Engineer: The target is YkhA, a putative acyl-CoA thioester hydrolase from Bacillales, possibly just one domain of it. The binder is a nanobody.

Target sequence: MSLTPKKPAESQVEMADIILPAQTNALGTIFGGEVMSYVDRIASIAASRHSGQSVVTASFDSLDFLSPIRLGEVILLRAVVTWTGRTSMEIMVTIEAENSRTGERRVTGVSFLTFVAVDHAGRPVEVPPLEPETDAEKYQFELAKDRAAHRKQRREKFVY

Starting nanobody: QVQLVESGGGLVQAGGSLRLSCAASGSNISSLDVGWYRQAPGKQRELVAVIDLFGHIRYADSVEGRSTISSDNAKNTVYLQLSSLKPEDTAVYYCNALDYSFRKDWPGGLYWGQGTQVTVSS

Predicted complex (target, then binder):
Amino acid sequence: MSLTPKKPAESQVEMADIILPAQTNALGTIFGGEVMSYVDRIASIAASRHSGQSVVTASFDSLDFLSPIRLGEVILLRAVVTWTGRTSMEIMVTIEAENSRTGERRVTGVSFLTFVAVDHAGRPVEVPPLEPETDAEKYQFELAKDRAAHRKQRREKFVY
Amino acid sequence: QVQLVESGGGLVQAGGSLRLSCAASGSNISSLDVGWYRQAPGKQRELVAVIDLFGHIRYADSVEGRSTISSDNAKNTVYLQLSSLKPEDTAVYYCNALDYSFRKDWPGGLYWGQGTQVTVSS
Repeated sequence: MSLTPKKPAESQVEMADIILPAQTNALGTIFGGEVMSYVDRIASIAASRHSGQSVVTASFDSLDFLSPIRLGEVILLRAVVTWTGRTSMEIMVTIEAENSRTGERRVTGVSFLTFVAVDHAGRPVEVPPLEPETDAEKYQFELAKDRAAHRKQRREKFVY
Repeated sequence: QVQLVESGGGLVQAGGSLRLSCAASGSNISSLDVGWYRQAPGKQRELVAVIDLFGHIRYADSVEGRSTISSDNAKNTVYLQLSSLKPEDTAVYYCNALDYSFRKDWPGGLYWGQGTQVTVSS
């Protein structure tokens, strides 16, 4: 009947990787497409953990960069579910760069993606409601409601 | 871990101006969303202005055109300039920060300052 709510911590994912020459432009900074690939993959894992289902990317809602990530730095990513609809999930991915020699870290980007849970026939299925627990999670959930409303509003404006 | 200290409140006559400061320590404001909120007696806390870590700004309708939020990374401080103040602007003003940086014990947090009183006399 109704699905048991899940907390953000139950599906959170972290990963790290080192930036290699093949991933960088001539200035030694990582290509944006490489970052998008990292983001999509870690977000899909968080969405799969939350839903317990296969997932498909419904939209890559945003990716904003604060600074470039350079050859030899460590890229760090964390994905959390920030909002759920009936069959959909918003995933926030935070990106940090770490100096591999000193261990110093900086936030370099934030991304929001929407995933839909699907059965093996590709049909949308219901997902557990999100149960934010900490004050920060509750605050982010309220912001996420606004983002979800704006996504719906944008789609209505582009109906042909 | 992140600490926020508001300053710049006080008593001002209607039509006047104040600049509120939110000084942050424990993290760089370049990794924070910083917002200003206010709460009048008996009312719910309400948004005044937010500047996100990318520099995008949003104002509440009630202060649009009369407020400016800005940041100074070198001083690790966010400012809220209020002008054309009205008695209705009387409230305790709080800043908050949402920290996006990775933390060992969790993925960042929400932090509030202690607040600064703004009183607008008619």

Where does it sit?

Analyst: Across a set of target strands, including L76, R78, M92, T94, E96 and V110, and against a helical stretch carrying A136 and Y139. CDR3 supplies most of the contacts, with help from CDR1, CDR2 and the framework. Numbering is sequential along each chain, with no antibody scheme. Each mutation's effect is inferred from modelled complexes, so structures and outcomes alike are computed, not measured.

Engineer: Each variant is compared with the reference, the best design so far, initially the starting nanobody. What does F to L at position 102 in CDR3 do?

Analyst: Computed binding holds steady, so the reference stays. The binder's F102 lies against target L76, L77, R78, T94 and E96, and its backbone hydrogen-bonds to E96. Leucine keeps all of that except L77, which suggests a smaller hydrophobic group can serve here.

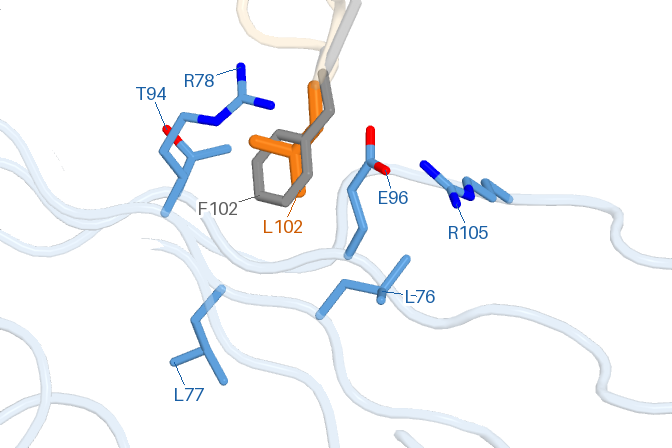
F to L at binder position 102 near target L76, R78, T94 and E96, with the old side chain gray, the new one orange and target residues blue. Each close-up shows one of several predicted models, with close polar atoms joined by dashes; the description keeps to bonds found in a majority of the models.

Engineer: And R to G at position 103, next along the loop?

Analyst: There is no real change in computed binding, and it isn't kept. The arginine has no lasting contact with the target, and glycine only grazes target R78, so little is lost or gained.

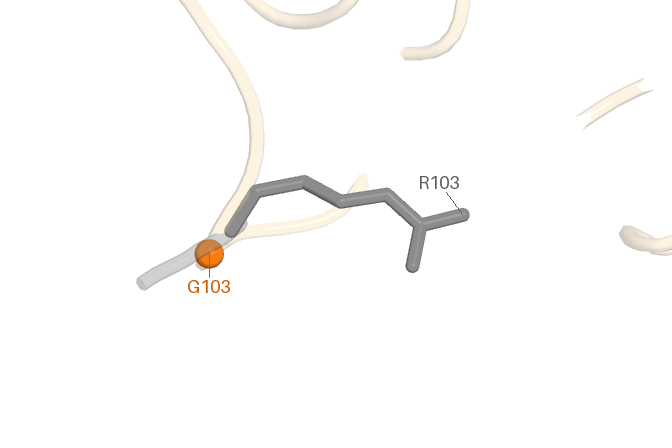
R to G at binder position 103, with no target residue near enough to draw.

Engineer: What about F to W at position 102?

Analyst: Computed binding is about level, leaving the reference unchanged. Tryptophan keeps target L76, R78 and the backbone bond to E96, and trades L77 and T94 for E14. The spot seems to accommodate a larger ring without rewarding it.

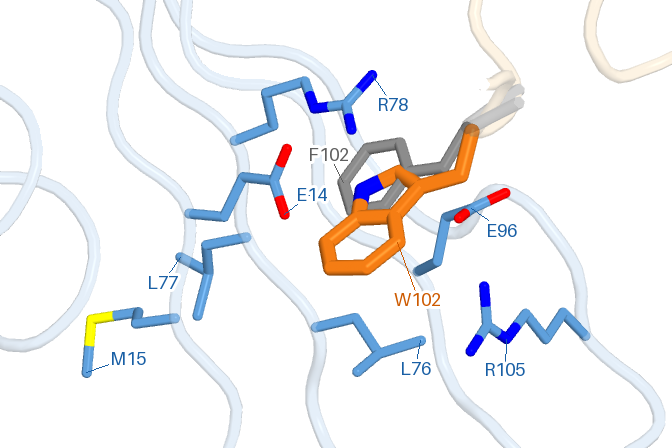
F to W at binder position 102, with target E14, L76, R78 and E96.

Engineer: How does P to L at position 107, also in CDR3, fare?

Analyst: It leaves computed binding much the same and is set aside. Proline only brushes target Q12, whereas leucine reaches V80, M92, A136 and E137. The binder's Y100 also picks up target T94 and V107, and its R103 forms a backbone hydrogen bond to target R78. Losing proline's rigidity may offset these additions.

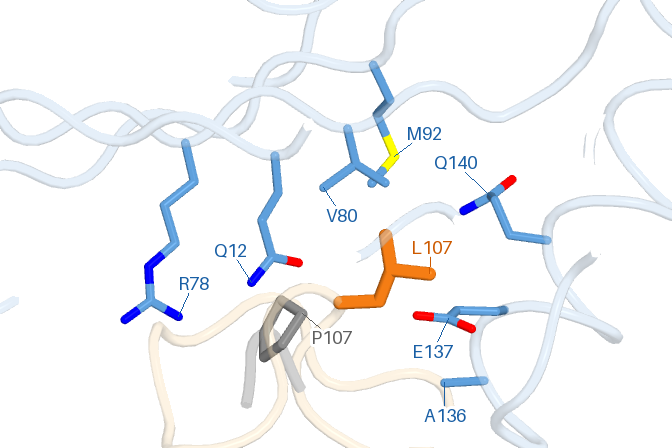
P to L at binder position 107, with target Q12, V80, M92, A136 and E137.

Engineer: Take L to K at position 98, near the start of CDR3.

Analyst: Computed binding goes down sharply, and the mutation is dropped. Leucine rests against the ring of target Y139. With lysine, the prediction cannot place the nanobody reliably, so there are no new contacts to interpret. Putting a charge against that aromatic surface is a plausible cause.

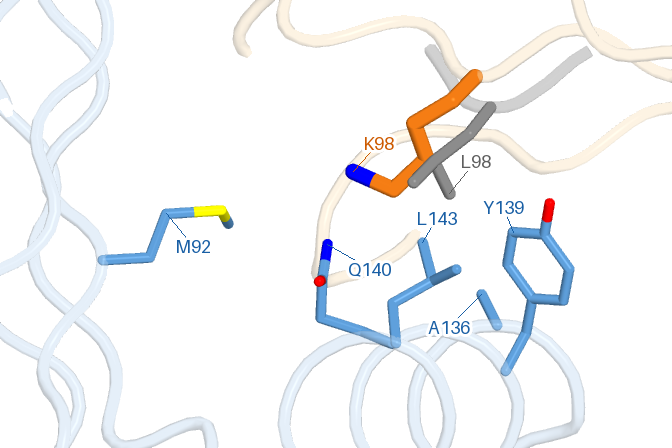
L to K at binder position 98, with target M92, A136, Y139 and L143.

Engineer: What happens with W to E at position 106 in CDR3?

Analyst: Computed binding goes up, and this variant becomes the reference. Tryptophan leans on target R78, while glutamate makes no consistent contact, so the contacts don't explain the gain. A negative charge may suit the arginine's surroundings, or the loop may settle better without the bulky ring.

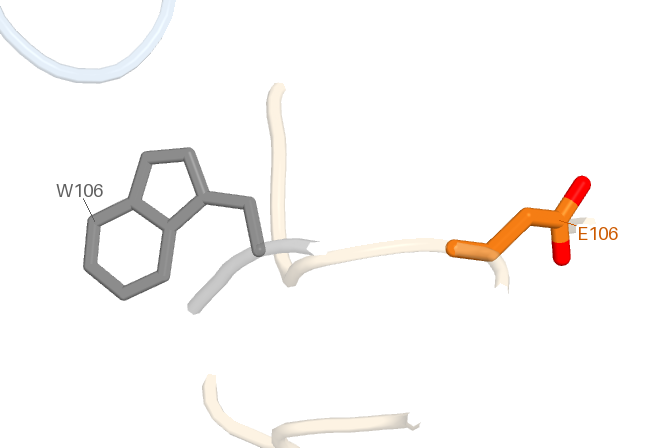
W to E at binder position 106, with the old binder overlaid on the new pose and no target residue close enough to draw.

Engineer: With E106 in place, what about V to M at position 34 in CDR1?

Analyst: Computed binding hardly moves, so valine stays. Neither side chain engages the target. A salt bridge appears between binder R58 and target D146, with no evident benefit.

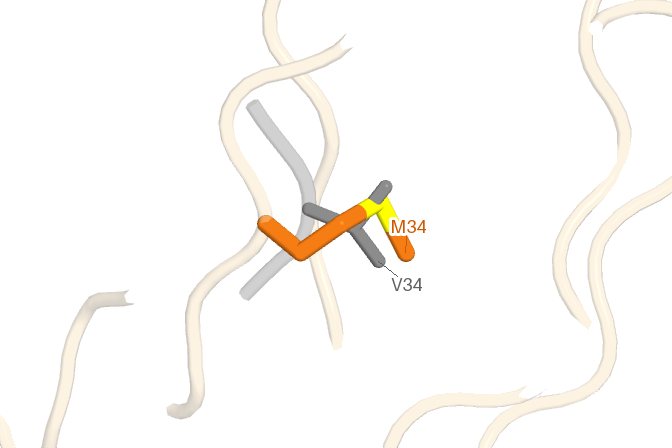
V to M at binder position 34, with no target residue within drawing range.

Engineer: And Y to D at position 100 in CDR3?

Analyst: Down goes computed binding, by a large margin, and tyrosine is retained. Its ring covers target M92 and V110, both hydrophobic. Aspartate leaves no trustworthy predicted arrangement. A short, charged side chain probably cannot cover that patch, and would be costly to take out of water.

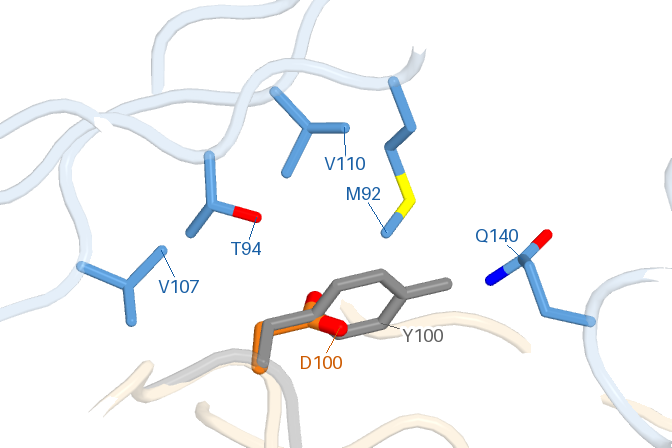
Y to D at binder position 100, with target M92, T94, V107 and V110.

Engineer: In CDR2, what does L to P at position 53 do?

Analyst: Computed binding goes down, and the reference stands. Both residues touch target L66. The variant also adds the salt bridge from binder R58 to target D146, and contact from binder N96 to target Y139, so the contacts don't account for the loss. Proline may constrain the loop unfavorably.

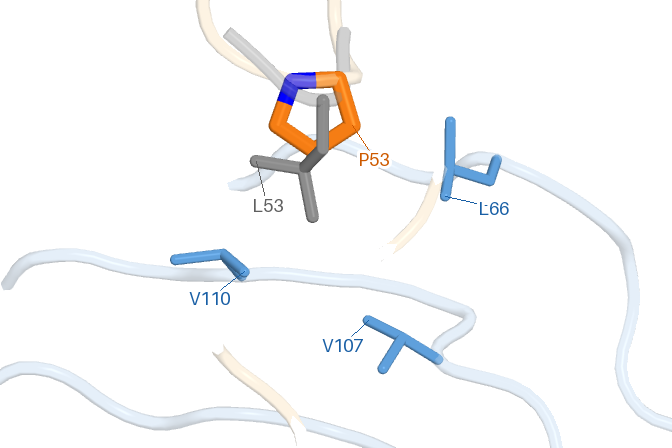
L to P at binder position 53, with target L66, V107 and V110.

Engineer: How about R to A at position 103?

Analyst: With alanine, computed binding goes up, and it joins E106 in the reference. Where arginine had no stable partner, alanine nestles against target R105. Binder F102 gains target E14, and the R58 and N96 contacts just described appear too. Removing a positive charge near a target arginine may help, but glycine did that without benefit in the starting design. Alanine's methyl group, its lower flexibility or the presence of E106 could make the difference.

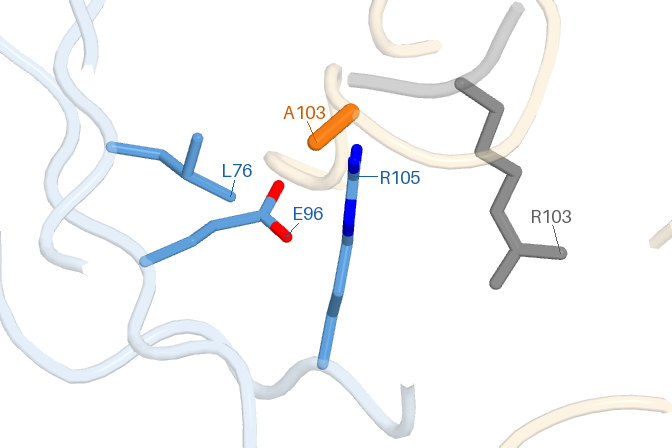
R to A at binder position 103, with target L76, E96 and R105.

Engineer: On that background, what comes of F to Y at position 102?

Analyst: Computed binding goes down steeply, so phenylalanine stays. Tyrosine holds only target R78 and T94, losing E14, L76, L77, E96 and the backbone hydrogen bond. Binder F54 also loses target F65. Since tryptophan was tolerated earlier, size alone is an unlikely cause; the hydroxyl may be hard to accommodate.

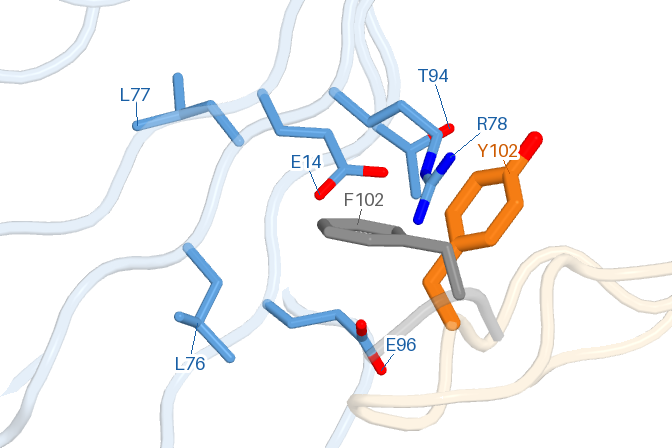
F to Y at binder position 102, with target L76, R78, T94 and E96.

Engineer: What about G to Q at position 108 in CDR3?

Analyst: This sends computed binding up, and Q108 is carried forward with E106 and A103. Glycine has no regular contact, and glutamine only skims target R78, M92, A136 and Q140. Elsewhere, binder S31 gains target V107, binder L98 gains target A136, and the backbone of binder F102 hydrogen-bonds to target R105. Binder F54 and N96 lose contact with target F65 and Y139, respectively. The benefit may be indirect, with a less flexible loop seating its neighbors better.

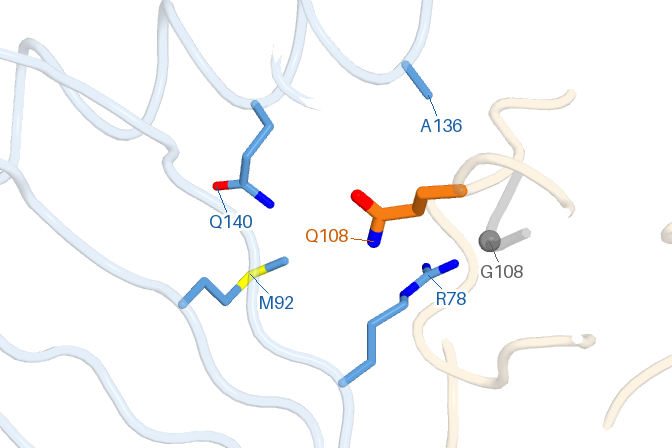
G to Q at binder position 108, with target R78, M92, A136 and Q140.

Engineer: And L to F at position 110, toward the end of CDR3?

Analyst: Computed binding goes far down, and leucine is kept. Both side chains meet target D135, A136 and Y139, so the contacts offer no explanation. A broad, rigid ring may fit this helix face less well than a branched chain.

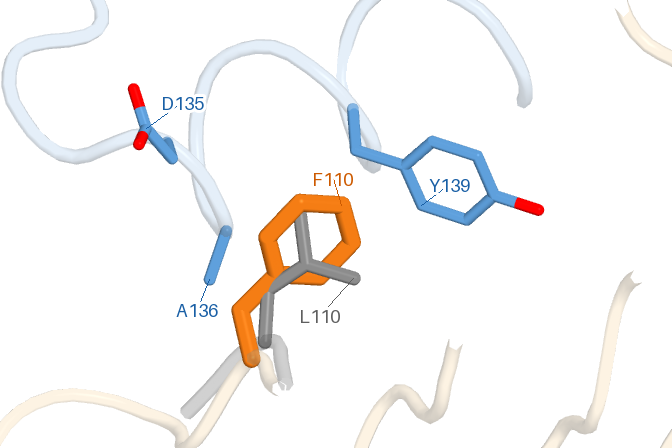
L to F at binder position 110, with target D135, A136 and Y139.

Engineer: What does D to G at position 105 in CDR3 bring?

Analyst: Computed binding is essentially unchanged, as is the reference. Aspartate just reaches target E14, and glycine makes a backbone hydrogen bond to it. Separating like charges might help, but added flexibility could cancel that.

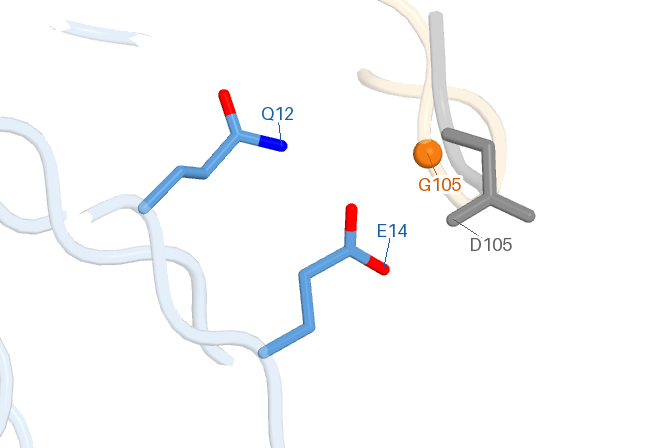
D to G at binder position 105, with target Q12 and E14.

Engineer: How does E to Y at position 106 compare?

Analyst: Computed binding goes down, so glutamate remains. In the current reference, its backbone hydrogen-bonds to target R78. Tyrosine instead spreads over target A9, Q12, R78 and V80 and hydrogen-bonds to E137. Binder F54 regains target F65, but binder F102 loses its backbone bond to target R105. Both tyrosine and tryptophan trail glutamate here, suggesting that a large ring disturbs the loop or that the negative charge helps.

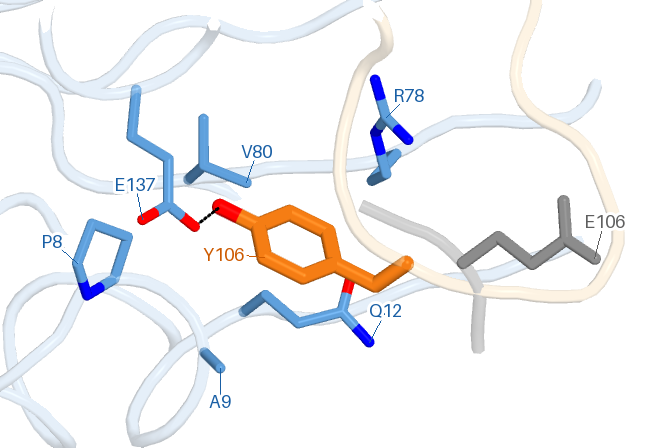
E to Y at binder position 106, with target A9, Q12, R78, V80 and E137.

Engineer: What about L to P at position 53, now with A103 and Q108 present?

Analyst: Again computed binding goes down, and the mutation is left out. Contact with target L66 persists, and binder F54 recovers target F65. The same result on both backgrounds fits a backbone cost from proline, though the contacts don't show one.

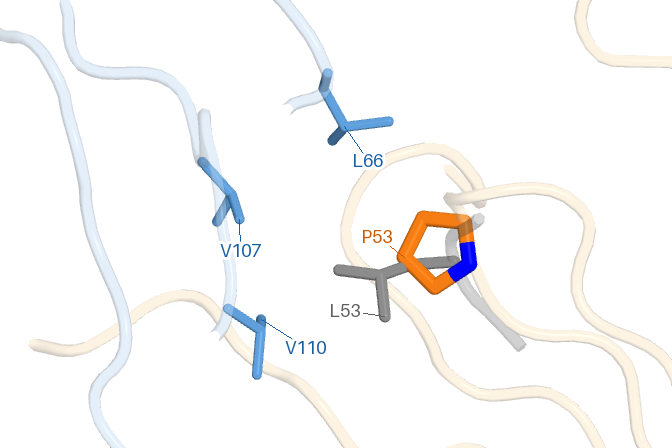
L to P at binder position 53, beside target L66, V107 and V110.

Engineer: And Y to Q at position 100?

Analyst: Glutamine takes computed binding down and is not adopted. Tyrosine sits against target M92, V107 and V110, whereas glutamine makes only glancing contact with M92, T94, E96, V107 and Q140. Binder S31 loses target V107 and binder F102 loses its bond to target R105, though binder F54 regains target F65. Together with aspartate, this suggests that smaller polar groups cannot replace the ring over this hydrophobic patch.

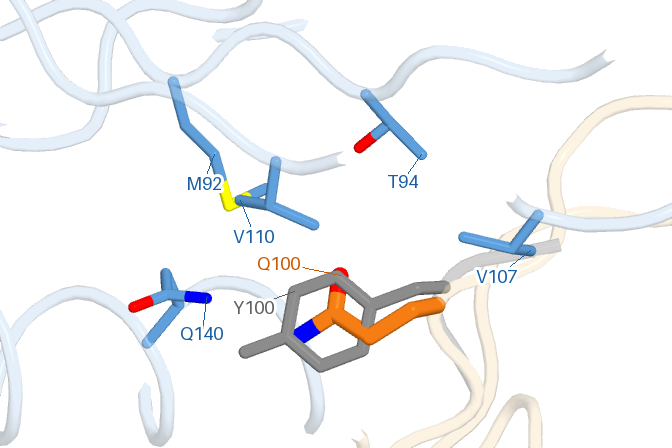
Y to Q at binder position 100, with target M92, V107, V110 and Q140.

Engineer: With Q108 present, what does F to Y at position 102 do?

Analyst: Computed binding goes down, less severely than before, and the reference holds. Tyrosine keeps target L76, R78 and the backbone bond to E96, hydrogen-bonds to E14 and lies against R105. It loses L77, T94 and the backbone bond to R105. The new polar contact apparently does not repay the disturbed fit.

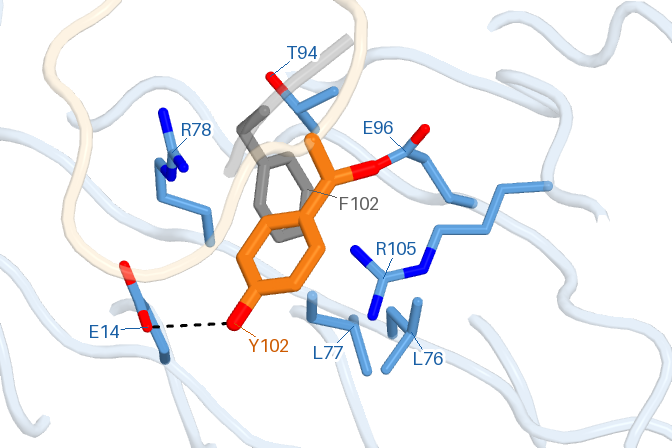
F to Y at binder position 102, with target E14, L76, R78, E96 and R105.

Engineer: Which design comes out best overall?

Analyst: The one combining W to E at position 106, R to A at position 103 and G to Q at position 108. Its computed binding is far above the starting nanobody's, and its interface is predicted with confidence.

Final nanobody: QVQLVESGGGLVQAGGSLRLSCAASGSNISSLDVGWYRQAPGKQRELVAVIDLFGHIRYADSVEGRSTISSDNAKNTVYLQLSSLKPEDTAVYYCNALDYSFAKDEPQGLYWGQGTQVTVSS

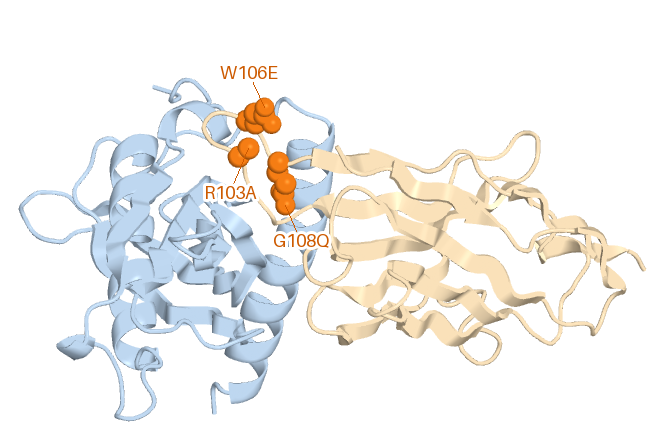
The whole final complex, with the target pale blue, the binder pale orange and side chains that differ from the start as orange spheres.

Engineer: So what does this target want from a binder?

Analyst: The predictions favor hydrophobic anchors in CDR3. Binder Y100 covers target M92, V107 and V110. Binder F102 occupies the surface around target L76, R78 and T94, with backbone bonds to E96 and R105; leucine and tryptophan also serve there in the starting design. Leucines at binder positions 98 and 110 suit target A136 and Y139. In CDR2, L53 and F54 meet target L66, while binder S31 touches target V107 and framework Y37 hydrogen-bonds to target Y139, although S31, Y37 and F54 are never varied.

Between the anchors, the predictions favor alanine at binder position 103, glutamate at 106 and glutamine at 108, possibly for how they shape the loop. They argue against lysine at 98, aspartate or glutamine at 100, tyrosine at 102, large rings at 106, phenylalanine at 110 and proline at 53. Extra contacts alone do not reliably raise computed binding.